Side-chain replacements in a minibinder against a ParB/Sulfiredoxin domain

The target, a ParB/Sulfiredoxin domain-containing protein from Candidatus Woesearchaeota: MKIEKLKPDQIITLNDFPVHSMSFLENYVLLYKSKKKIAYVPVVHRDIVLKHLDGRLNDIYEGFQREHPNAEYFMLDGSHRTTAAALTRNNIEAVVFETDEDIKEAKIEKISENPILDRSLEENCKILNAHFEKNSHYETVLEKADRMRAVTPEYIITLAEF

The starting binder, 68 residues long: SEFEKILKELFKIIDELGLLTGSDKSFDSLTPLQQKALVNDAKYVVKHGPDPSDSDVKNFLRDLFNYN

The predicted pose of the binder on its target:
Amino acid sequence: MKIEKLKPDQIITLNDFPVHSMSFLENYVLLYKSKKKIAYVPVVHRDIVLKHLDGRLNDIYEGFQREHPNAEYFMLDGSHRTTAAALTRNNIEAVVFETDEDIKEAKIEKISENPILDRSLEENCKILNAHFEKNSHYETVLEKADRMRAVTPEYIITLAEF
Amino acid sequence: SEFEKILKELFKIIDELGLLTGSDKSFDSLTPLQQKALVNDAKYVVKHGPDPSDSDVKNFLRDLFNYN
């Protein structure tokens, strides 16, 4: 398995981030500001993911990619960690899954405590297809963090930025 | 209280995950950052009702205590 430091504009985020998760967001902002180690974000390269998305989602992705040419990786999990990274102006430490053996290795090494490690790469990509079918739009971690500033309590924004 | 019960459960999970490094395995022995973050987790669990053993909670606890 491969470890990468990725910029927030390189990662395609999940269509989530409910307001009632602000406690986890604050906690991750505190960890980044204190320079603590944070669990790797599991990602899959777009070339693998797009093979498992339906044609309509692929068409939407082509438009998205023209506006976001640096977006190369779909995240499988980590919405709070990645948003906190972007808000604190940090890169995201990611584990890149290219094969089932990468997922198996990540499970053995206990790199993340996550149900995605109990699934194959194909199963995880099909879950991404189902996820994006519910809200068919793509967004980078950077764009999501920028949008979330408007709904994030001011004290968290102040902590993250200063 | 429900908050205190959840805080106790989180501390038990930290111990079960092997994340405690000292011989004094008490809340008061934690750093201020660890105490504040753990309190925030307990408040979240009380308000929104995820199981303290939920994978998101466990992932955060690992991050807090610097294990991968």

The site on the target includes a helical stretch from Met22 to Ser34, flanked by loop residues His20, Ser21 and Lys36 to Ala39. His80, Arg81, Ile111 to Glu113 and Pro115 complete it. The structures and binding effects described here may be believable, but all are computed and none is measured.

Replacements are always in the binder. Each design is made from and compared with the reference, the best design so far. Initially this is the starting binder, which the model cannot place reliably on the target.

The first design combines p.Leu33Thr and p.Ala37Asn in helix 2 with p.Asp63Glu in helix 3, none of which has known starting contacts. It is predicted to bind worse. Its placement is also uncertain, so contacts offer no explanation.

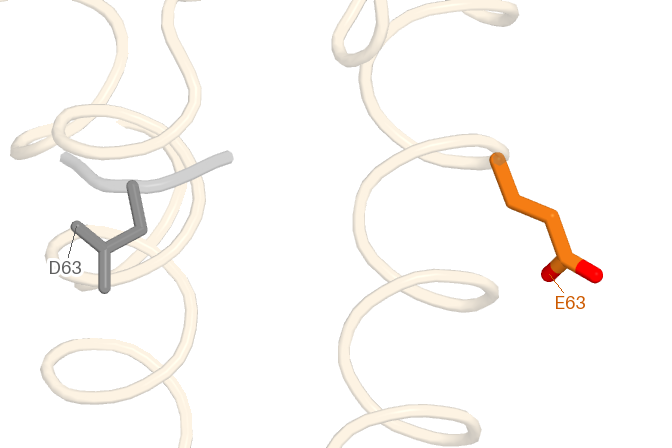
The p.Asp63Glu replacement with the old binder overlaid on the new pose, old side chain gray and new orange; target residues, blue in the close-ups, are too distant to appear here. Throughout, dashed lines are the polar contacts of just the one model drawn; some don't hold up in repeat predictions, and the text doesn't count them.

The next design pairs p.Lys36Arg with p.Ala37Asn in helix 2, again without known contacts. The pair is predicted to weaken binding. No reliable pose emerges, and although both designs so far contain Asn37, neither isolates its effect.

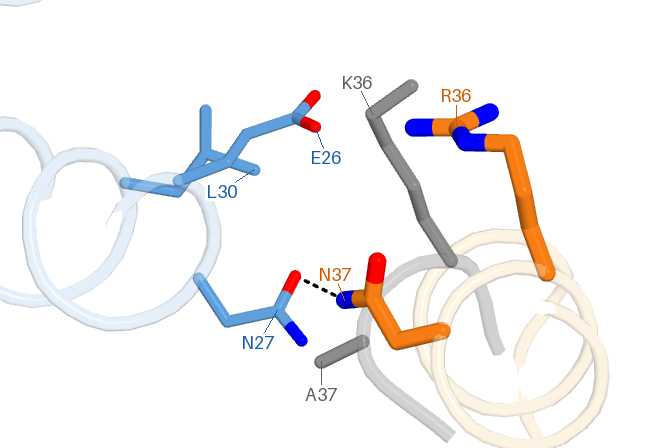
Replacements p.Lys36Arg and p.Ala37Asn with target Glu26, Asn27 and Leu30.

Two aspartates of the still unplaced binder change in p.Asp41Gln (helix 2) and p.Asp56Gln (helix 3). This design is predicted to bind better and becomes the reference. It has a defined pose, in which Gln41 hydrogen-bonds to target Ser23 and both glutamines lie against target Phe24. Longer, neutral side chains probably suit that aromatic ring better than short carboxylates, which are costly to remove from water.

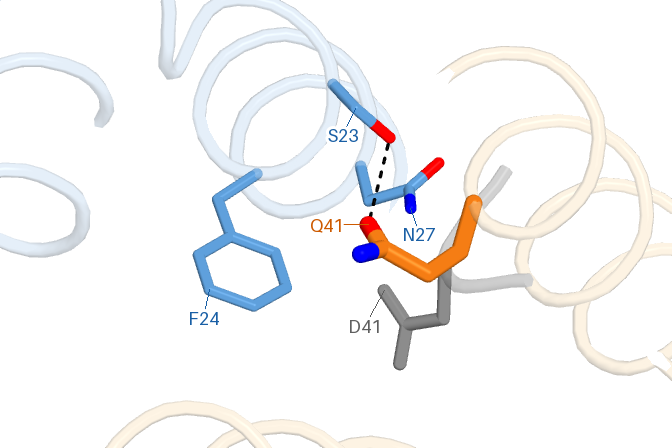
Replacement p.Asp41Gln with target Ser23, Phe24 and Asn27.

In p.Leu17Lys with p.Gln56Val, the outgoing helix 1 leucine grazes target Glu113 and the glutamine rests on target Phe24. The design is predicted to bind worse, and its pose becomes uncertain. Valine may lack the reach of glutamine, or lysine may disturb helix 1.

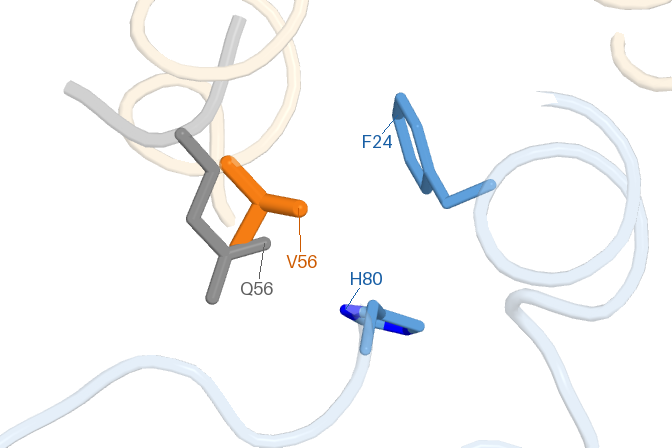
Replacement p.Gln56Val with target Phe24 and His80.

Helix 3 next receives p.Ser55Met and p.Asn59Gln. The serine brushes target Glu113 and Pro115, while the asparagine hydrogen-bonds to the backbone of target Glu113. Together the replacements are predicted to strengthen binding, and both enter the reference. Met55 settles against target Asn114 and Pro115, Gln59 makes only glancing contacts, and Gln41 gains a backbone hydrogen bond to target Ser23. Binder Tyr44 loses contacts with target His20 and Ser21, and binder Tyr67 with target Ala39. Added packing may outweigh these losses, but the credit cannot be divided.

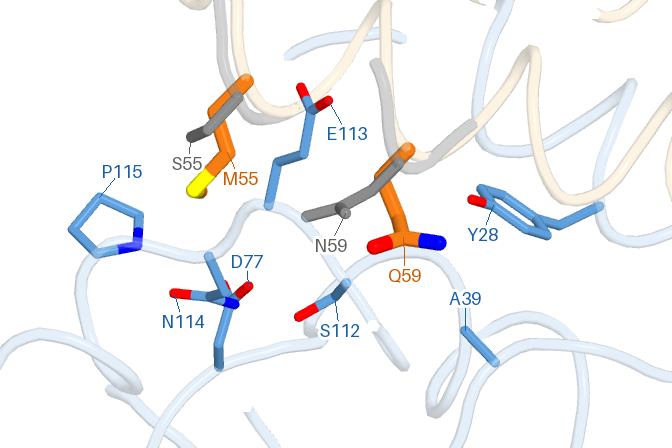
Replacements p.Asn59Gln and p.Ser55Met with target Tyr28, Ala39 and Ser112 to Pro115.

Another design carries p.Leu17Val and p.Gln56Lys. In the reference, Leu17 skims target Glu113, and Gln56 hydrogen-bonds to target His20 and covers target Phe24. The change is predicted to weaken binding. Val17 has no steady partner, while Lys56 leaves Phe24 to touch His20 and form a salt bridge with target Asp77. Binder Asp51 gains a hydrogen bond to His20, and binder Leu33 loses target Leu30. The new polar contacts may not repay the lost packing.

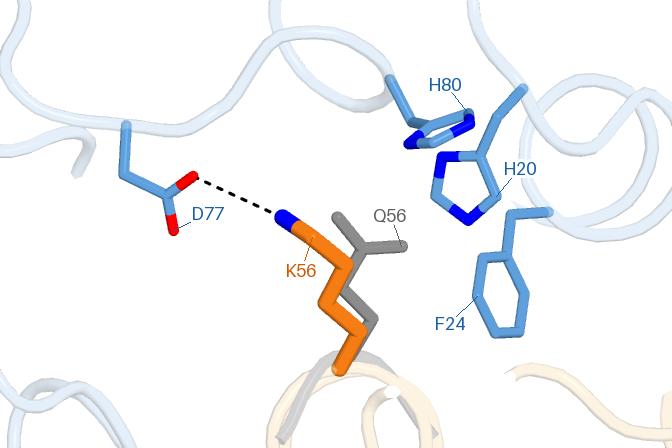
Replacement p.Gln56Lys with target His20, Phe24, Asp77 and His80.

In the binder's tail, p.Tyr67Pro replaces a ring that leans on target Lys37. The design is predicted to bind better and takes over as the reference. Pro67 only brushes target Lys36, but the backbone of binder Asn66 now hydrogen-bonds to that lysine. Proline restricts backbone motion and may hold the tail in a suitable shape.

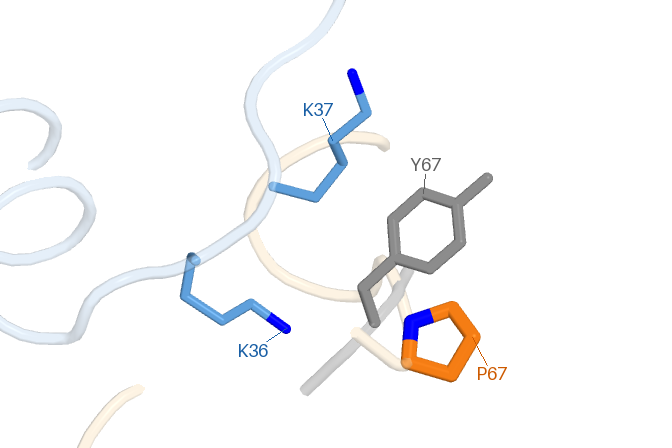
Replacement p.Tyr67Pro with target Lys36 and Lys37.

Next come p.Tyr44Glu and p.Gln59Thr. In the current reference, Tyr44 in helix 2 hydrogen-bonds to the backbone of target His20 and lies over target Ser21 and Ser23, while Gln59 hydrogen-bonds to the backbone of target Glu113. This pair is predicted to bind worse. Glu44 hydrogen-bonds to both serines, but Thr59 no longer reaches Glu113. Binder Ala37, Gln41 and Asp51 also lose contacts with target Asn27, Ser23 and Phe24, respectively, suggesting a looser fit.

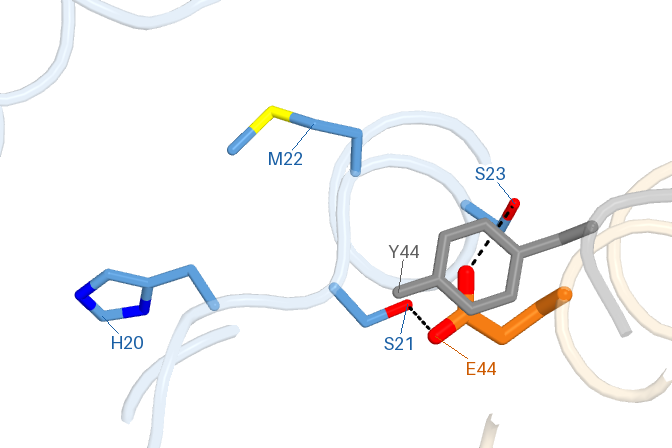
Replacement p.Tyr44Glu with target His20 to Ser23.

A further design combines p.Tyr44Gln, p.Asp63Ile and p.Asn66Trp. Tyr44 and Asn66 hold the contacts just described, and Asp63 hydrogen-bonds to target Tyr28 and the backbone of target Ala39 while touching target Ile38. The combination is predicted to weaken binding greatly, and no dependable pose remains. Isoleucine cannot make the aspartate's hydrogen bonds, though any of the replacements could be responsible.

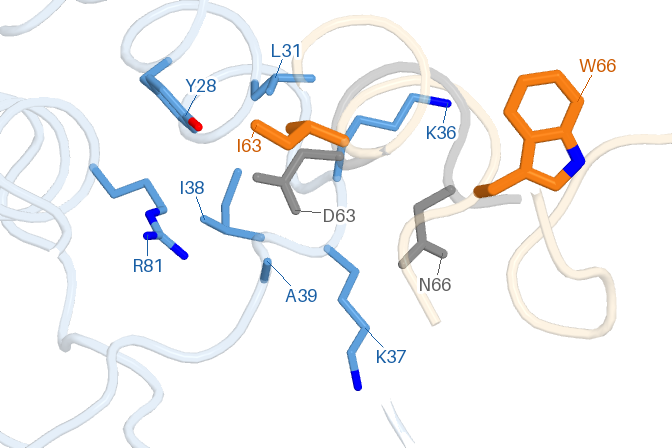
Replacements p.Asp63Ile and p.Asn66Trp with target Tyr28, Leu31, Lys36 to Ala39 and Arg81.

With p.Tyr44Leu, p.Phe60Ile and p.Pro67Arg, the binder exchanges the tyrosine over target Ser21 and Ser23, a helix 3 ring nestled against target Phe24, Asn27 and Tyr28, and the proline near target Lys36. It is predicted to bind far worse. The model cannot place it with confidence, perhaps because smaller aliphatic side chains cannot cover the surfaces that the rings do.

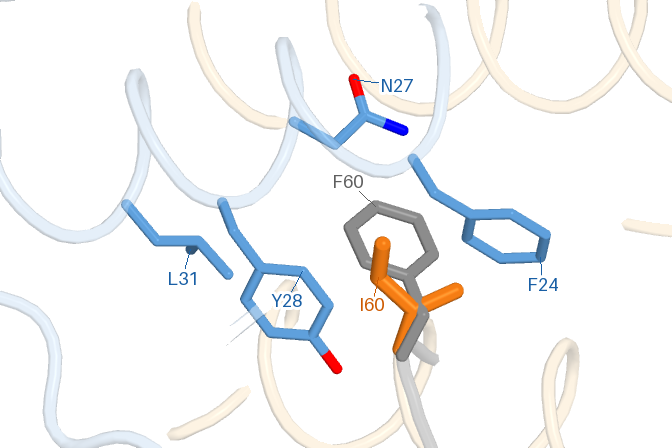
Replacement p.Phe60Ile with target Phe24, Asn27, Tyr28 and Leu31.

The replacements p.Gln41Asp and p.Phe60Met alter both the glutamine touching target Ser23 and Phe24 and that same helix 3 ring. They are predicted to weaken binding sharply. Asp41 hydrogen-bonds to target Asn27 instead, Met60 keeps the ring's partners, and binder Asp51 loses Phe24. Poorer coverage of Phe24 would fit the earlier gain with glutamine, although flexible methionine may also fit less snugly than a ring.

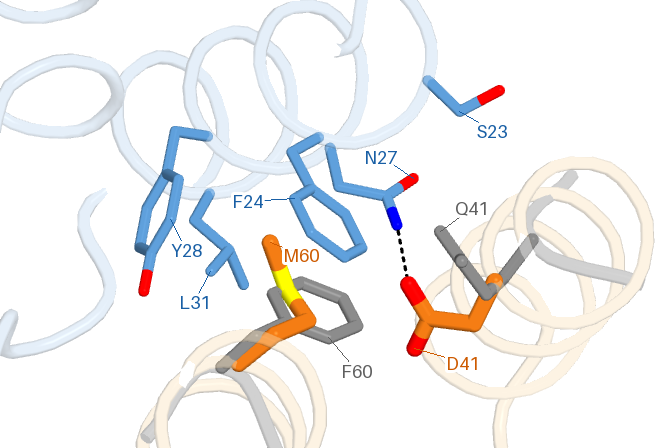
Replacements p.Phe60Met and p.Gln41Asp with target Ser23, Phe24, Asn27, Tyr28 and Leu31.

The next design has p.Lys12Ala, p.Met55Ser and p.Val57Leu. Lys12 in helix 1 has no steady target partner, Met55 lies along target Glu113 to Pro115, and Val57 in helix 3 touches target Phe24. This design is predicted to bind better, and all three replacements pass into the reference. Ala12 stays off the target, Ser55 makes only faint contact, and Leu57 keeps Phe24. Leucine may fit the ring better, and both it and alanine favor helices. Met55 appears dispensable here.

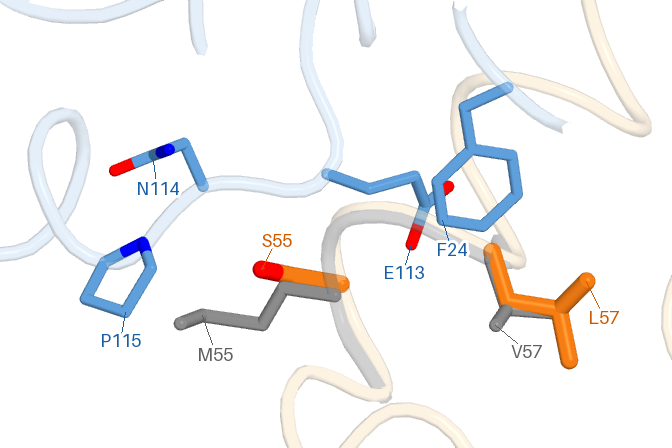
Replacements p.Met55Ser and p.Val57Leu with target Phe24 and Glu113 to Pro115.

Now consider p.Asn40Tyr, p.Leu57Tyr and p.Asn68Glu. Asn40 in helix 2 hydrogen-bonds to target Glu26 and Asn27 and, through backbone, to target Ser23. Leu57 rests on target Phe24, and terminal Asn68 grazes target Lys36 and Lys37. The design is predicted to bind much worse. Tyr40 hydrogen-bonds to target Glu26 and Tyr155 but loses the other bonds, Tyr57 stays on Phe24, and Glu68 touches Lys37. Gln41 gains a bond to Asn27, yet binder Ala37, Gln41 and Tyr44 each lose contacts, suggesting that the added bulk displaces helix 2.

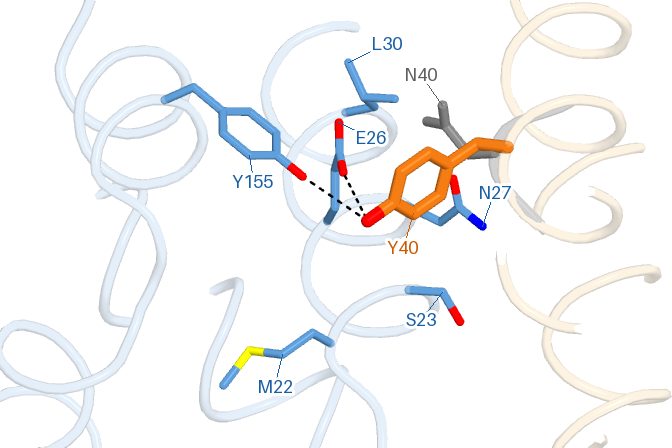
Replacement p.Asn40Tyr with target Ser23, Glu26, Asn27 and Tyr155.

On its own, p.Gln59Gly removes a side chain that lies against target Glu113 and hydrogen-bonds to its backbone. This is predicted to weaken binding. Gly59 scarcely meets target Tyr28 and Glu113. Like threonine, it probably lacks the reach for that bond, and glycine also tends to destabilize helices.

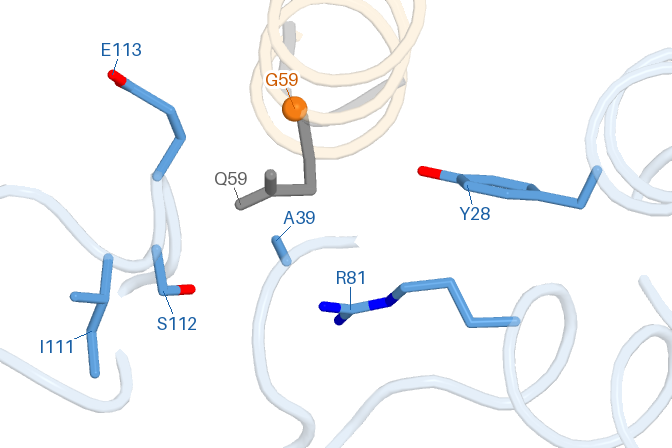
Replacement p.Gln59Gly with target Tyr28, Ala39, Arg81 and Ile111 to Glu113.

Another single replacement, p.Leu64Tyr, changes a helix 3 residue in light contact with target Leu31 and Lys36. The design is predicted to bind far worse. Tyr64 presses on target Asn27 and Leu31 and hydrogen-bonds to the Asn27 backbone, but binder Leu33, Ala37 and Asn66 lose their holds on target Leu31, Asn27 and Lys36, respectively. The larger ring seems to gain its contacts by crowding out its neighbors.

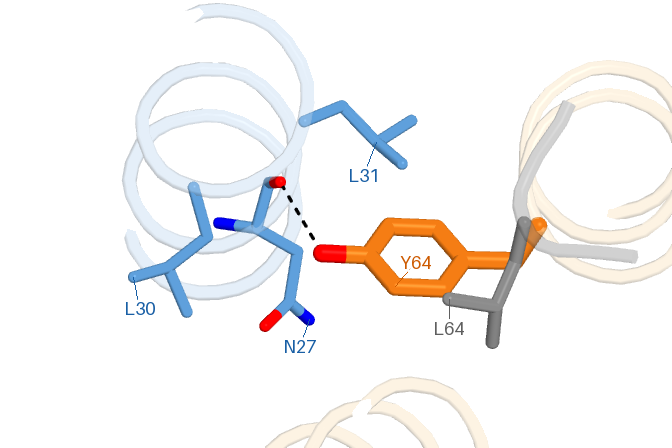
Replacement p.Leu64Tyr with target Asn27, Leu30 and Leu31.

In p.Ser29Lys with p.Tyr44Glu, a loop serine with no steady target contact changes alongside the tyrosine spanning target His20, Ser21 and Ser23. The design is predicted to bind about equally well, so the reference stays. Lys29 finds no partner, while Glu44 hydrogen-bonds to both target serines, including the Ser23 backbone. These bonds may offset the loss of Gln41's bonds to Ser23 and of Ala37's contact with target Asn27.

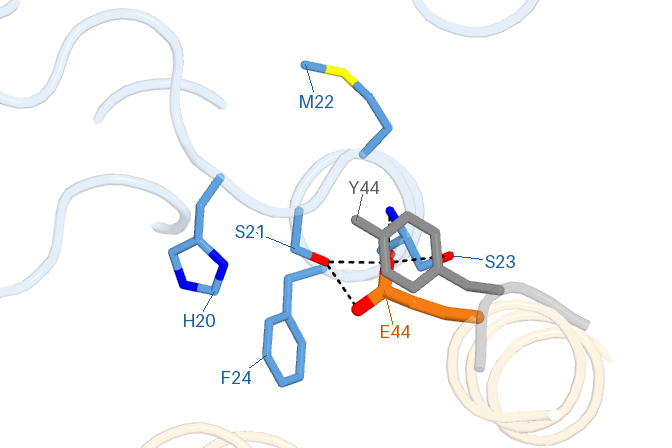
Replacement p.Tyr44Glu with target His20 to Phe24.

The same tyrosine changes when p.Tyr44Glu accompanies p.Ser23Glu, at a binder loop position that makes no steady target contact. This pairing is predicted to bind worse. Binder Glu23 remains unengaged, and Glu44 holds only target Ser23. Gln41 again loses its bonds to that serine, and binder Asp51 leaves target Phe24, so the exchange may be less even.

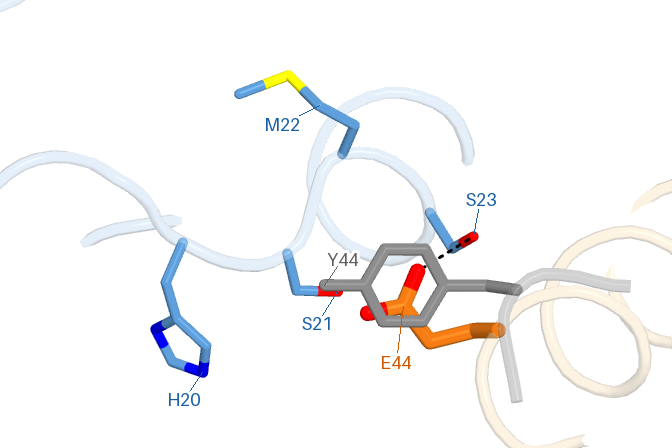
Replacement p.Tyr44Glu with target His20 to Ser23.

Another design joins p.Tyr44Glu to p.Ile14Ala in helix 1 and p.Pro50Lys in a loop. Of the old residues, only the tyrosine steadily contacts the target, at His20, Ser21 and Ser23. The set is predicted to weaken binding. Glu44 again takes target Ser23 from Gln41, Ala14 has no partner, and Lys50 skims target His20, Ser21 and Phe24. Asp51 loses Phe24 here too, as in each Glu44 design predicted to bind worse. Shrinking Ile14 could also loosen the binder's fold.

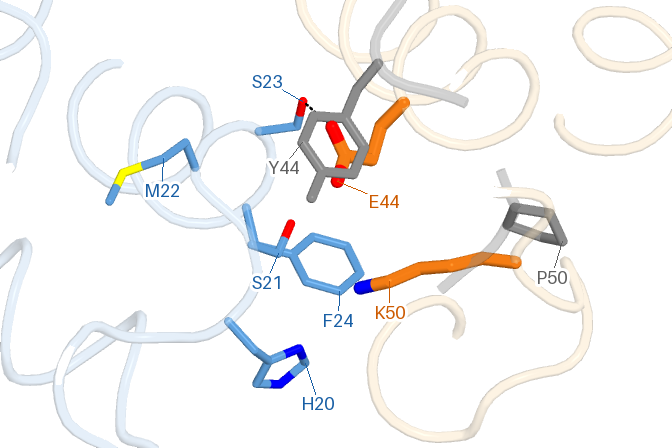
Replacements p.Tyr44Glu and p.Pro50Lys with target His20 to Phe24.

The best design overall is the standing reference: SEFEKILKELFAIIDELGLLTGSDKSFDSLTPLQQKALVNQAKYVVKHGPDPSDSQLKQFLRDLFNPN

It differs from the start by p.Lys12Ala, p.Asp41Gln, p.Asp56Gln, p.Val57Leu, p.Asn59Gln and p.Tyr67Pro. It is predicted to bind far better than the start, with a confidently modelled interface.

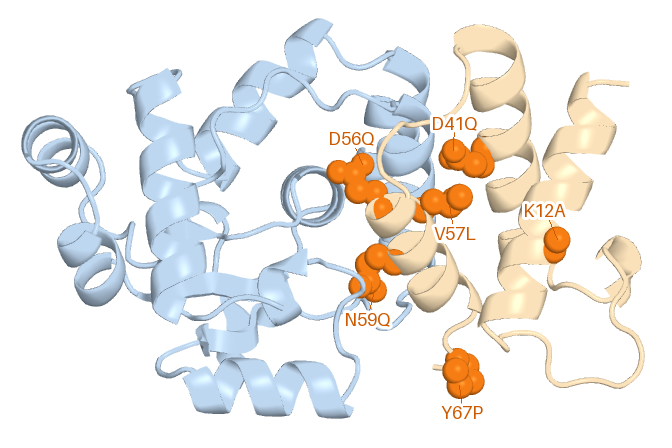
The whole final complex, with the target pale blue, the binder pale orange and side chains that differ from the start as orange spheres.

For this target, the predictions favor surrounding target Phe24 with binder Gln41, Asp51, Gln56, Leu57 and Phe60, mostly uncharged side chains with enough reach to pack against it. On binder helix 2, they favor amides at 40 and 41 for hydrogen bonds to target Ser23, Glu26 and Asn27, with Leu33 against target Leu30 and Leu31. Tyrosine suits position 44, where glutamate at best breaks even.

On binder helix 3, the favored arrangement has Gln59 reaching the backbone of target Glu113, Arg62 forming a salt bridge with its side chain, and Asp63 bonding to target Tyr28 and Ala39. Proline at 67 appears to help the tail meet target Lys36. The clearest things to avoid are tyrosine at 64 and glycine at 59. Aspartate at 41, tyrosine at 40 and loss of the Phe60 ring also look unfavorable, though each is seen only alongside other replacements.